# Substitutions in a minibinder against a carboxymuconolactone decarboxylase family protein

The target was a bacterial carboxymuconolactone decarboxylase family protein.

Target sequence: MTAPSAPAPARTSARIALHRHFPGAYEALSALNDTVEAGPIEPFLLELVKLRASQVNGCAYCIDMHTKDARAMGESEERMHLVAAWRESPHFTQRERVALALAEAVTLITDGHVPEDVWAAAEAEFDPDELVCLVWACAVINTWNRVAITTRSQPGAYRSTRQRVERAATA

Starting binder sequence: MRVDLRDSERWRRLRERMRELAERLEEKDDDDVDDLYFQMHHALRSPKPNLEAVEEVVEEIERILQ

The two are predicted to dock like this:
């Protein structure tokens, strides 16, 4: 006998067929994403930023995608699980910790904007081209999160086509 | 320093299959199809995809659309 007060399950389908309506927006955001991907920030770090922002926003679709992409590229299961608690983990470099702090601040923009100490750490760790690339990376993933959440994009079906990426000798 | 011609031809054929599938998917007004459509477009935008993984994706979508 099931309890009568169980909440209704989450909806099991997207709200609207995005591919059929107003596709120029998807193409434009995809092109911006491609520009960021081609920039000076290493692929593993971009995936950590994307995964963390998606967790903070609660975007199941994007968590599923970026976990699968990171795994396909060669990211460890341990680091993917621990990124949600990166402050408590020794598994992330200074460069990664600074980028994750920036990503959280940008994602939670209405909660204190980007604090001066977060920005100063980012300036110290990243050159200007890298830093601007990270700012755009944070904006791009937050935009994808918002579109996916709003339209109820469903997690689970995505299969990564990423190639494995060689990690730097001292990660 | 030349691109492997077999990989280039395999990629060309996969892109052609994906474009054909994208056309079939564009005709469907079905929210569940969004994931398949965007997955193919994501792969098509990749400069250096894992071709075996791309082929698996294409084959799965072909099965779904039977």
């Amino acid at each position: 006998m099931t309890a009568p007060s169980a909440p209704a399950p989450a909806r099991t389908s997207a709200r609207i067929a995005l591919h059929r309506h107003f596709p120029g927006a998807y193409e434009a955001l995809s092109a911006l994403n491609d520009t960021v991907e081609a920039g000076p920030i290493e692929p593993f770090l971009l995936e950590l930023v994307k995964l963390r922002a998606s967790q903070v926003n609660g975007c199941a679709y994007c968590i599923d995608m970026h976990t699968k992409d990171a795994r396909a590229m060669g990211e460890s299961e341990e680091r993917m699980h621990l990124v949600a608690a990166w402050r408590e983990s020794p598994h992330f470099t200074q460069r990664e910790r600074v980028a994750l702090a920036l990503a959280e601040a940008v994602t939670l923009i209405t909660d204190g904007h980007v604090p001066e100490d977060v920005w100063a750490a980012a300036e110290a760790e990243f050159d200007p081209d890298e830093l601007v690339c990270l700012v755009w990376a944070c904006a791009v993933i937050n935009t994808w999160n918002r579109v996916a959440i709003t339209t109820r994009s469903q997690p689970g079906a995505y299969r990564s086509t990423r190639q494995r990426v060689e990690r730097a000798a001292t990660a | 320093m030349r691109v492997d011609l077999r990989d280039s031809e395999r990629w060309r054929r996969l892109r052609e299959r994906m474009r054909e599938l994208a056309e079939r998917l564009e005709e469907k007004d079905d929210d569940d199809v969004d994931d398949l459509y965007f997955q193919m477009h994501h792969a098509l935008r990749s400069p250096k995809p894992n071709l075996e993984a791309v082929e698996e994706v294409v084959e799965e979508i072909e099965r779904i659309l039977q």

All structures and outcomes came from comparing predicted interfaces, and none was measured.

Step 1. Asn50→Gln lengthened a binder loop residue that lay against the target's Gln163 and shared a backbone-to-backbone hydrogen bond with its Thr161. The calculation strongly disfavored the substitution, and the starting design remained the parent sequence. The variant could not be placed on the target with confidence, so its contacts offered no explanation. Since both side chains are amides, the loop may have depended on asparagine's shorter reach or backbone preferences.

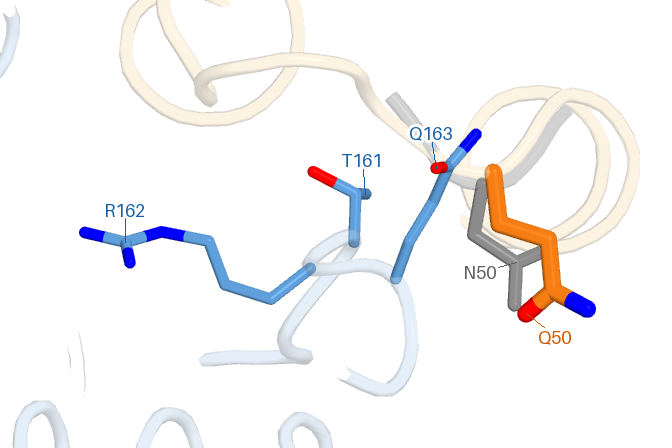
Asn50→Gln, with the old side chain in gray, the new one in orange, and target residues Thr161, Arg162 and Gln163 in blue. Throughout, dashed lines are the polar contacts of just the one model drawn; a bond that most other predictions lack is treated as absent in the text.

Step 2. In the binder's second helix, Asp31→Ala removed a carboxylate that had touched target residues Ala14 and Ile16 and hydrogen-bonded to the backbone of Ile16 and Ala17. This was strongly favored, and the variant became the parent sequence. Alanine still rested on Ala14 and Ile16. Elsewhere, binder Asp29 traded its salt bridge with target Arg20 for a hydrogen bond to His21, and binder Glu60 lost contact with target Arg159. Stripping water from a charge beside nonpolar residues may have cost more than the aspartate's hydrogen bonds repaid.

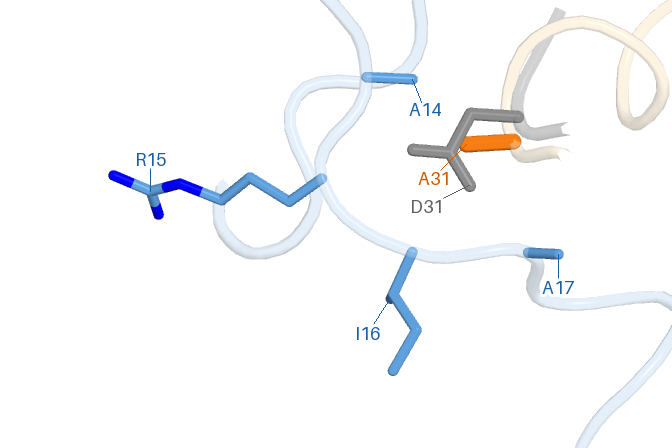
Asp31→Ala beside target residues Ala14, Arg15, Ile16 and Ala17.

Step 3. Lys28→Asp reversed the charge of a binder loop residue whose backbone hydrogen-bonded to target His19. The calculation was essentially indifferent, and lysine was retained. Aspartate made the same bond, probably because a contact through the main chain asks little of the side chain.

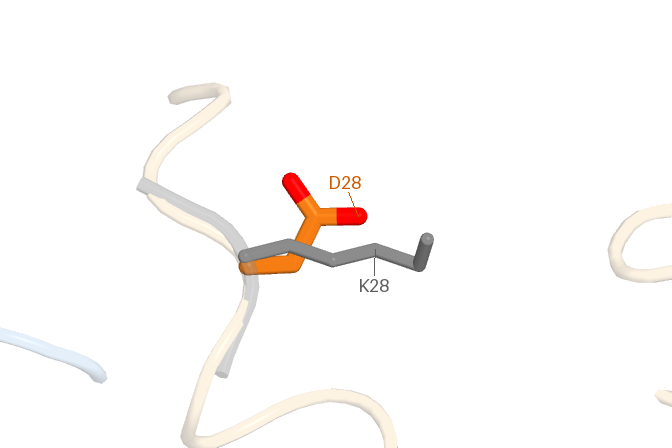
Lys28→Asp, with no target residue near enough to be drawn.

Step 4. Val54→Gln, in the binder's third helix, replaced a compact nonpolar residue that sat against target Thr161. It was heavily disfavored and was dropped. Glutamine also reached Thr161, so the contacts alone did not explain the result. A long polar side chain may have been a poorer partner for the threonine's methyl group.

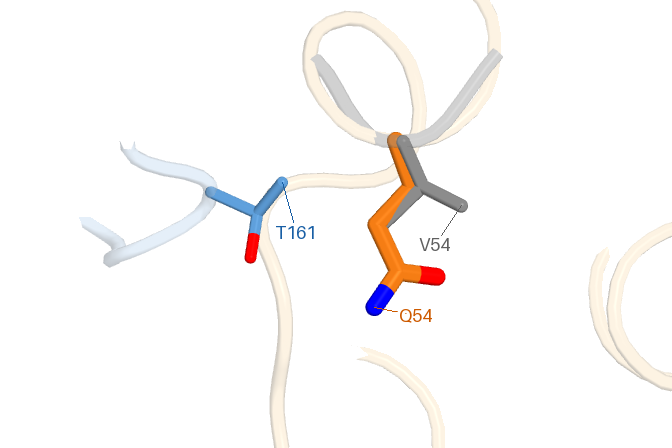
Val54→Gln next to target Thr161.

Step 5. Gln39→Tyr put a ring on the binder's second helix, where glutamine had touched target Tyr158 and Arg159 and hydrogen-bonded to the latter's backbone. The parent sequence was favored by a wide margin. Yet tyrosine contacted target Ala157, Tyr158 and Arg159 and bonded to the backbone of each. Binder Ala31 also gained contact with target Ala17, while binder His41 came away from target Tyr26. Accommodating the ring may have disturbed the fit farther along the helix.

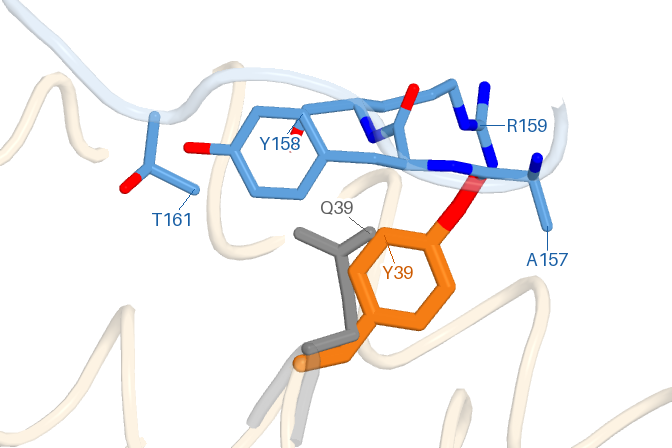
Gln39→Tyr with target residues Ala157, Tyr158, Arg159 and Thr161.

Step 6. Ala31→Arg placed a long, positively charged side chain where the binder's alanine met target Ala14 and Ile16. The calculation disfavored it, so alanine stayed. Arginine kept those contacts, reached target Arg15 and hydrogen-bonded to the Ala14 backbone, but binder Val33 lost its contact with target His19. The extra bulk, and perhaps the like charge of Arg15, seemed a poor match for this site.

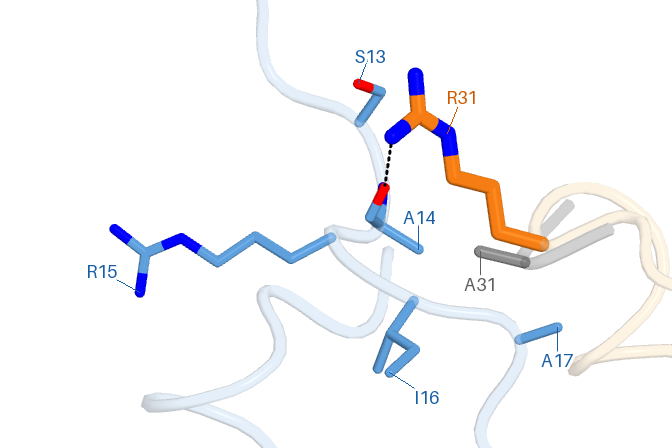
Ala31→Arg alongside target residues Ser13 to Ala17.

Step 7. Leu25→Met altered a residue in the binder's first helix whose backbone hydrogen-bonded to target His19. The substitution was disfavored and set aside. The binder shifted on the target, and the backbone bonds of its residues 25 and 28 moved from His19 to Arg20. Binder Asp29 lost target Arg20 and His21, although binder Asp34 gained a salt bridge to Arg20 and binder Asp32 reached target Ala157. Leucine's branched shape may have helped hold the original arrangement.

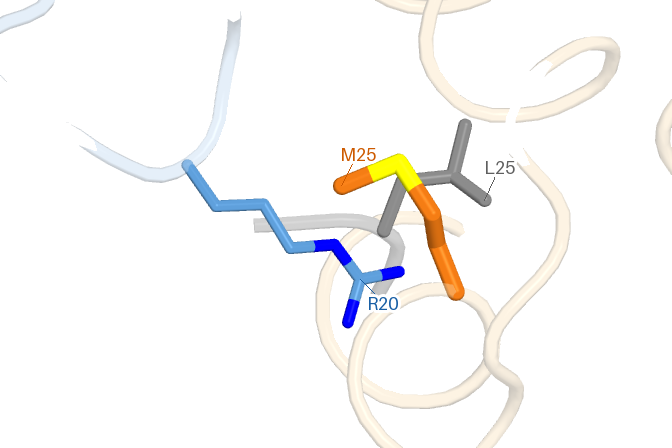
Leu25→Met near target Arg20.

Step 8. Val54→Thr exchanged a methyl group for a hydroxyl at the binder position resting on target Thr161. The calculation favored keeping valine. Threonine only grazed Thr161, binder Ala53 lost its contact with that residue, and binder Gln39 no longer lay against target Arg159. Because threonine is close to valine in shape, this result and the earlier glutamine both suggested a need for nonpolar surface here.

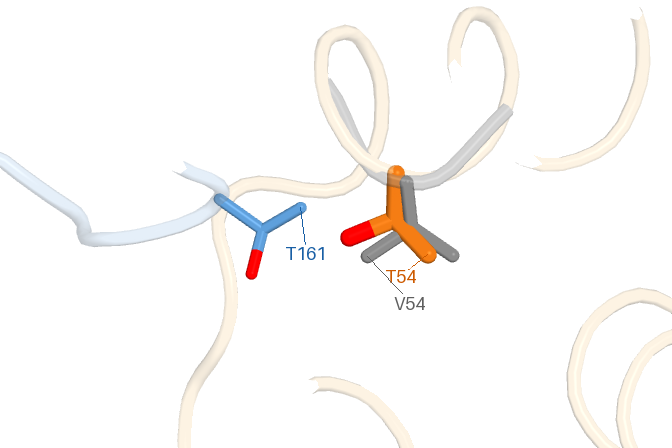
Val54→Thr next to target Thr161.

Step 9. Glu27→Met/Asp30→Gln removed negative charges from the binder's first helix and the following loop. Glu27 had only brushed target Arg20, and Asp30 had been equally marginal against target Ala17 and His19. The pair was neither favored nor disfavored, and the parent sequence stood. Both new residues remained peripheral, which probably explained the tolerance. Binder Glu60 regained its salt bridge with target Arg159, while binder Gln39 lost contact with target Tyr158.

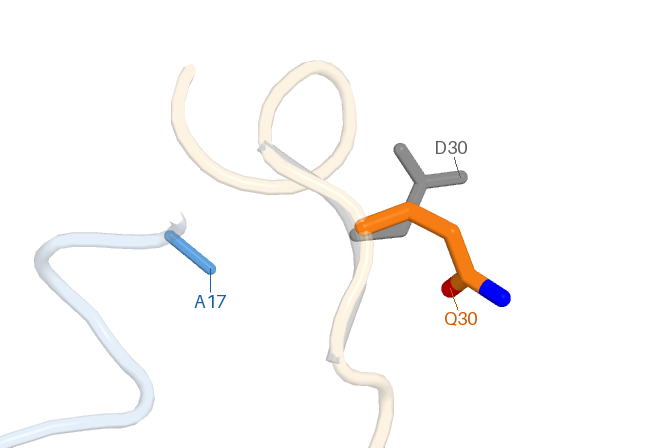
Asp30→Gln near target Ala17.

Step 10. Arg45→Lys preserved the charge of a residue in the binder's second helix that touched target Ser30 and formed salt bridges with the target's Glu27 and Asp34. It was strongly disfavored by the calculation and was not kept. Lysine retained the bridge to target Asp34 and hydrogen-bonded to Ser30, but did not engage Glu27. Among other changes, binder Val33 and Gln39 stopped resting on target His19 and Arg159, respectively. Arginine's broad guanidinium group probably spanned the acidic patch better than lysine's amino group could.

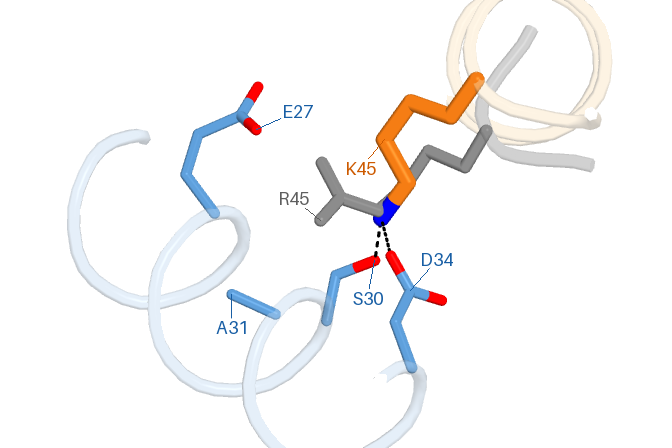
Arg45→Lys with target residues Glu27, Ser30, Ala31 and Asp34.

Step 11. Gln39→Glu turned the binder's amide beside target Tyr158 and Arg159 into an acid of similar size. The calculation strongly disfavored this, leaving glutamine in place. Glutamate still touched Arg159 and bonded to its backbone, but formed no salt bridge with it and lost Tyr158. Binder Arg45 also lost its bridge to target Glu27. Taken with the tyrosine result, this suggested that the site suited a neutral, moderately sized group able to donate a hydrogen bond.

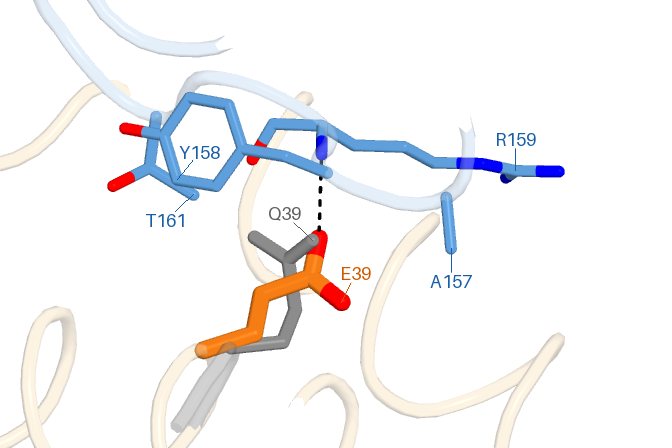
Gln39→Glu with target residues Ala157, Tyr158, Arg159 and Thr161.

Step 12. Lys28→Trp/Pro49→Asn changed two binder loop residues whose backbones hydrogen-bonded to target His19 and Gln163, respectively. Together they were disfavored, and neither was carried forward. Asn49 kept its backbone bond and added a hydrogen bond to target Thr161. However, the binder shifted much as in step 7: its residues 25 and 28 switched to target Arg20, and its Asp29 lost Arg20 and His21. Either tryptophan's bulk or the loss of proline's rigidity could have been responsible.

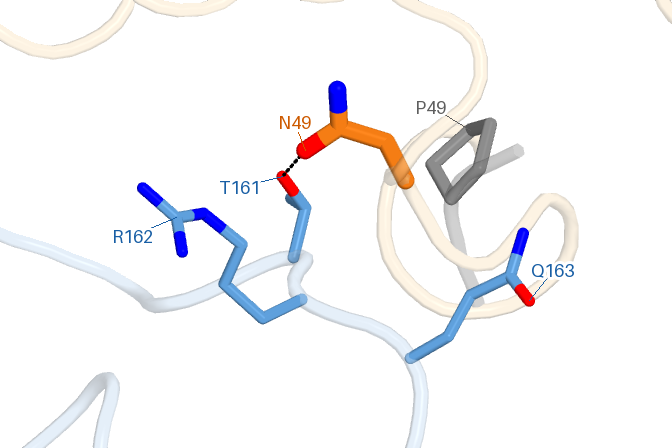
Pro49→Asn beside target residues Thr161, Arg162 and Gln163.

Step 13. Glu56→Lys reversed a charge on the binder's third helix, at a position in glancing contact with target Arg159. The calculation showed no real preference, so the parent sequence was unchanged. Lysine made no consistent contact with the target, suggesting that the glutamate had contributed little despite the opposite charge nearby.

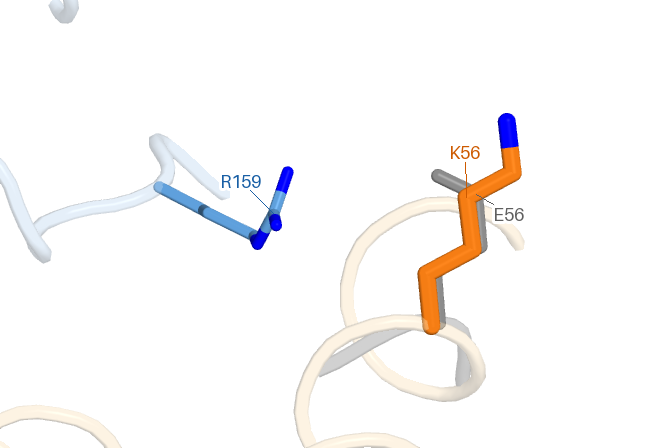
Glu56→Lys near target Arg159.

Step 14. Glu27→Tyr/Ala31→Leu enlarged two binder residues, the first at the fringe of target Arg20 and the second against target Ala14 and Ile16. The combination was disfavored and discarded. Tyrosine stayed at the fringe, leucine extended its contacts to target Ala17, and binder Gln39 lost target Tyr158. Excess bulk at position 31 would fit the arginine result, although the paired substitutions did not isolate it.

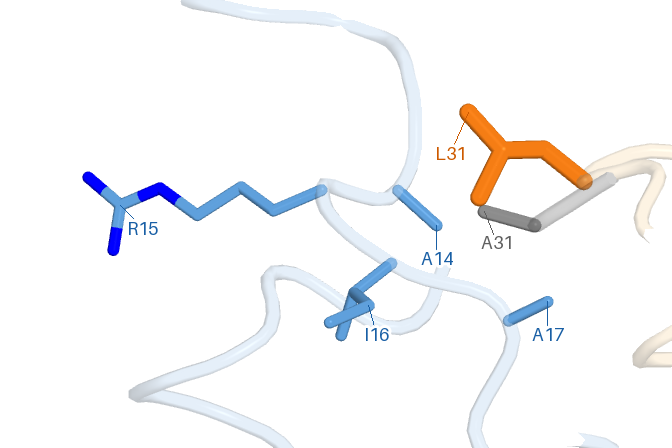
Ala31→Leu beside target residues Ala14, Arg15, Ile16 and Ala17.

Step 15. Ala31→Met introduced a flexible nonpolar side chain at the same binder position facing target Ala14 and Ile16. Alanine was again favored and retained. Methionine lay along the target from Ala14 to Ala17, but binder Val33 lost target His19 and binder Gln39 lost target Tyr158. Larger residues here seemed to gain local contact at the expense of how the rest of the helix sat.

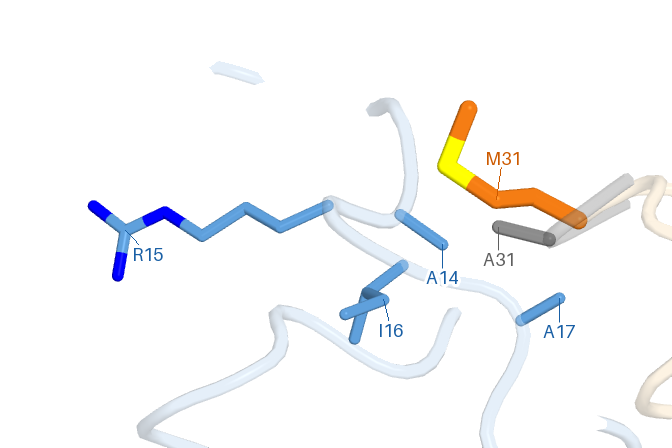
Ala31→Met beside target residues Ala14, Arg15, Ile16 and Ala17.

Step 16. Ser46→Val replaced a binder loop residue that had no lasting contact with the target. The calculation favored the substitution, and it entered the parent sequence. Valine rested against target Arg162, binder Ala43 met target Thr161, and the backbone of binder Lys48 hydrogen-bonded to target Gln163, although binder Gln39 lost target Tyr158. Valine probably offered a nonpolar surface to the hydrocarbon part of the arginine, helping the neighboring loops settle together.

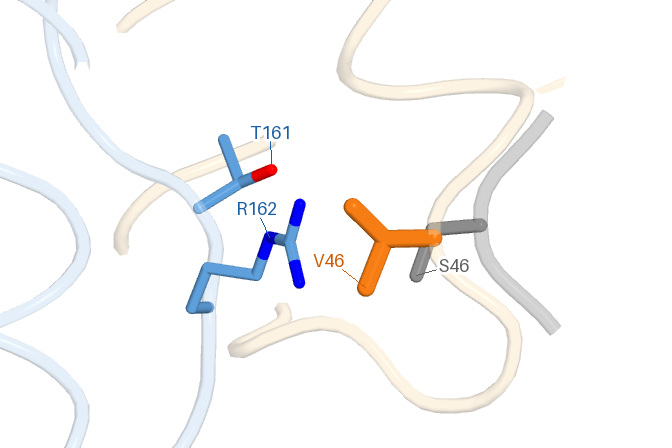
Ser46→Val with target residues Thr161 and Arg162.

Step 17. Glu26→Met/Ala43→Ser changed the binder's first and second helices. Glutamate had only skimmed target His19 and Arg20, while alanine lay against target Thr161. The pair was favored by the calculation and was kept. Methionine settled onto His19 and Arg20, with its backbone hydrogen-bonded to Arg20, whereas serine scarcely reached Thr161. Binder Tyr37 gained contact and a hydrogen bond with target Tyr26, and binder His42 exchanged its bond to Tyr26 for contact with target Trp144. Methionine's closer fit was a plausible cause, but neither substitution was tested alone.

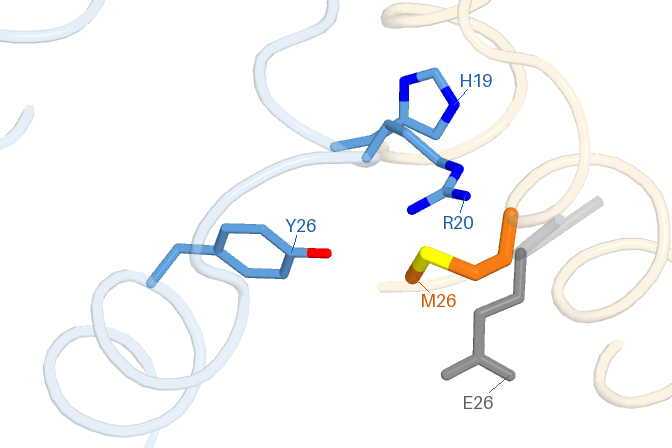
Glu26→Met with target residues His19, Arg20 and Tyr26.

The best design overall carried Glu26→Met/Asp31→Ala/Ala43→Ser/Ser46→Val. It was strongly favored over the starting design, and its interface was predicted with confidence.

Final binder sequence: MRVDLRDSERWRRLRERMRELAERLMEKDDADVDDLYFQMHHSLRVPKPNLEAVEEVVEEIERILQ

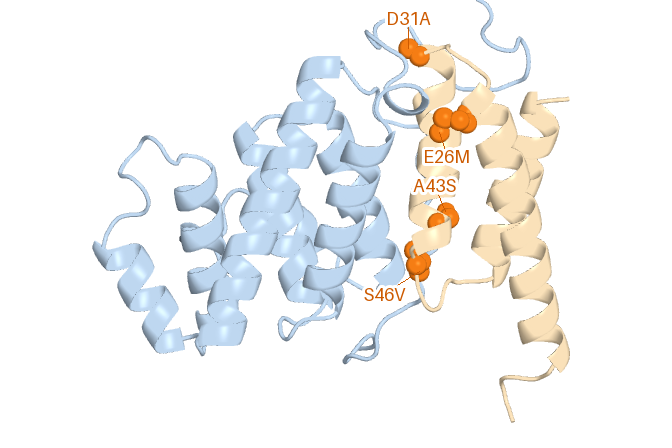
The final complex, with the target in pale blue, the binder in pale orange, and side chains that differ from the start as orange spheres.

The predictions favored a binder whose second helix carried much of the interface. They preferred a small alanine at position 31 against target Ala14 and Ile16, a neutral glutamine at 39 against the backbone of target Arg159, and arginine at 45 facing target Asp34. On the same helix, binder Asp34 bonded to the backbone of target Leu18 and His19, while binder Tyr37, Phe38, His41 and His42 covered a surface that included target Tyr26, Met65 and Trp144. These residues were never varied, so their importance was inferred from contacts alone.

Along the target loop from Arg159 to Gln163, the predictions favored compact, nonpolar valines at binder positions 46 and 54, with asparagine at 50. Near target His19 and Arg20 they favored binder Leu25, and also Met26 when paired with Ser43 on the second helix. They disfavored charge or bulk at binder position 31, polar residues at 54, tyrosine or glutamate at 39, and even the conservative replacements tried at 25, 45 and 50. Charge changes at the binder's peripheral positions 27, 28, 30 and 56 made little difference, and extra local contacts were often disfavored when the fit elsewhere was disturbed.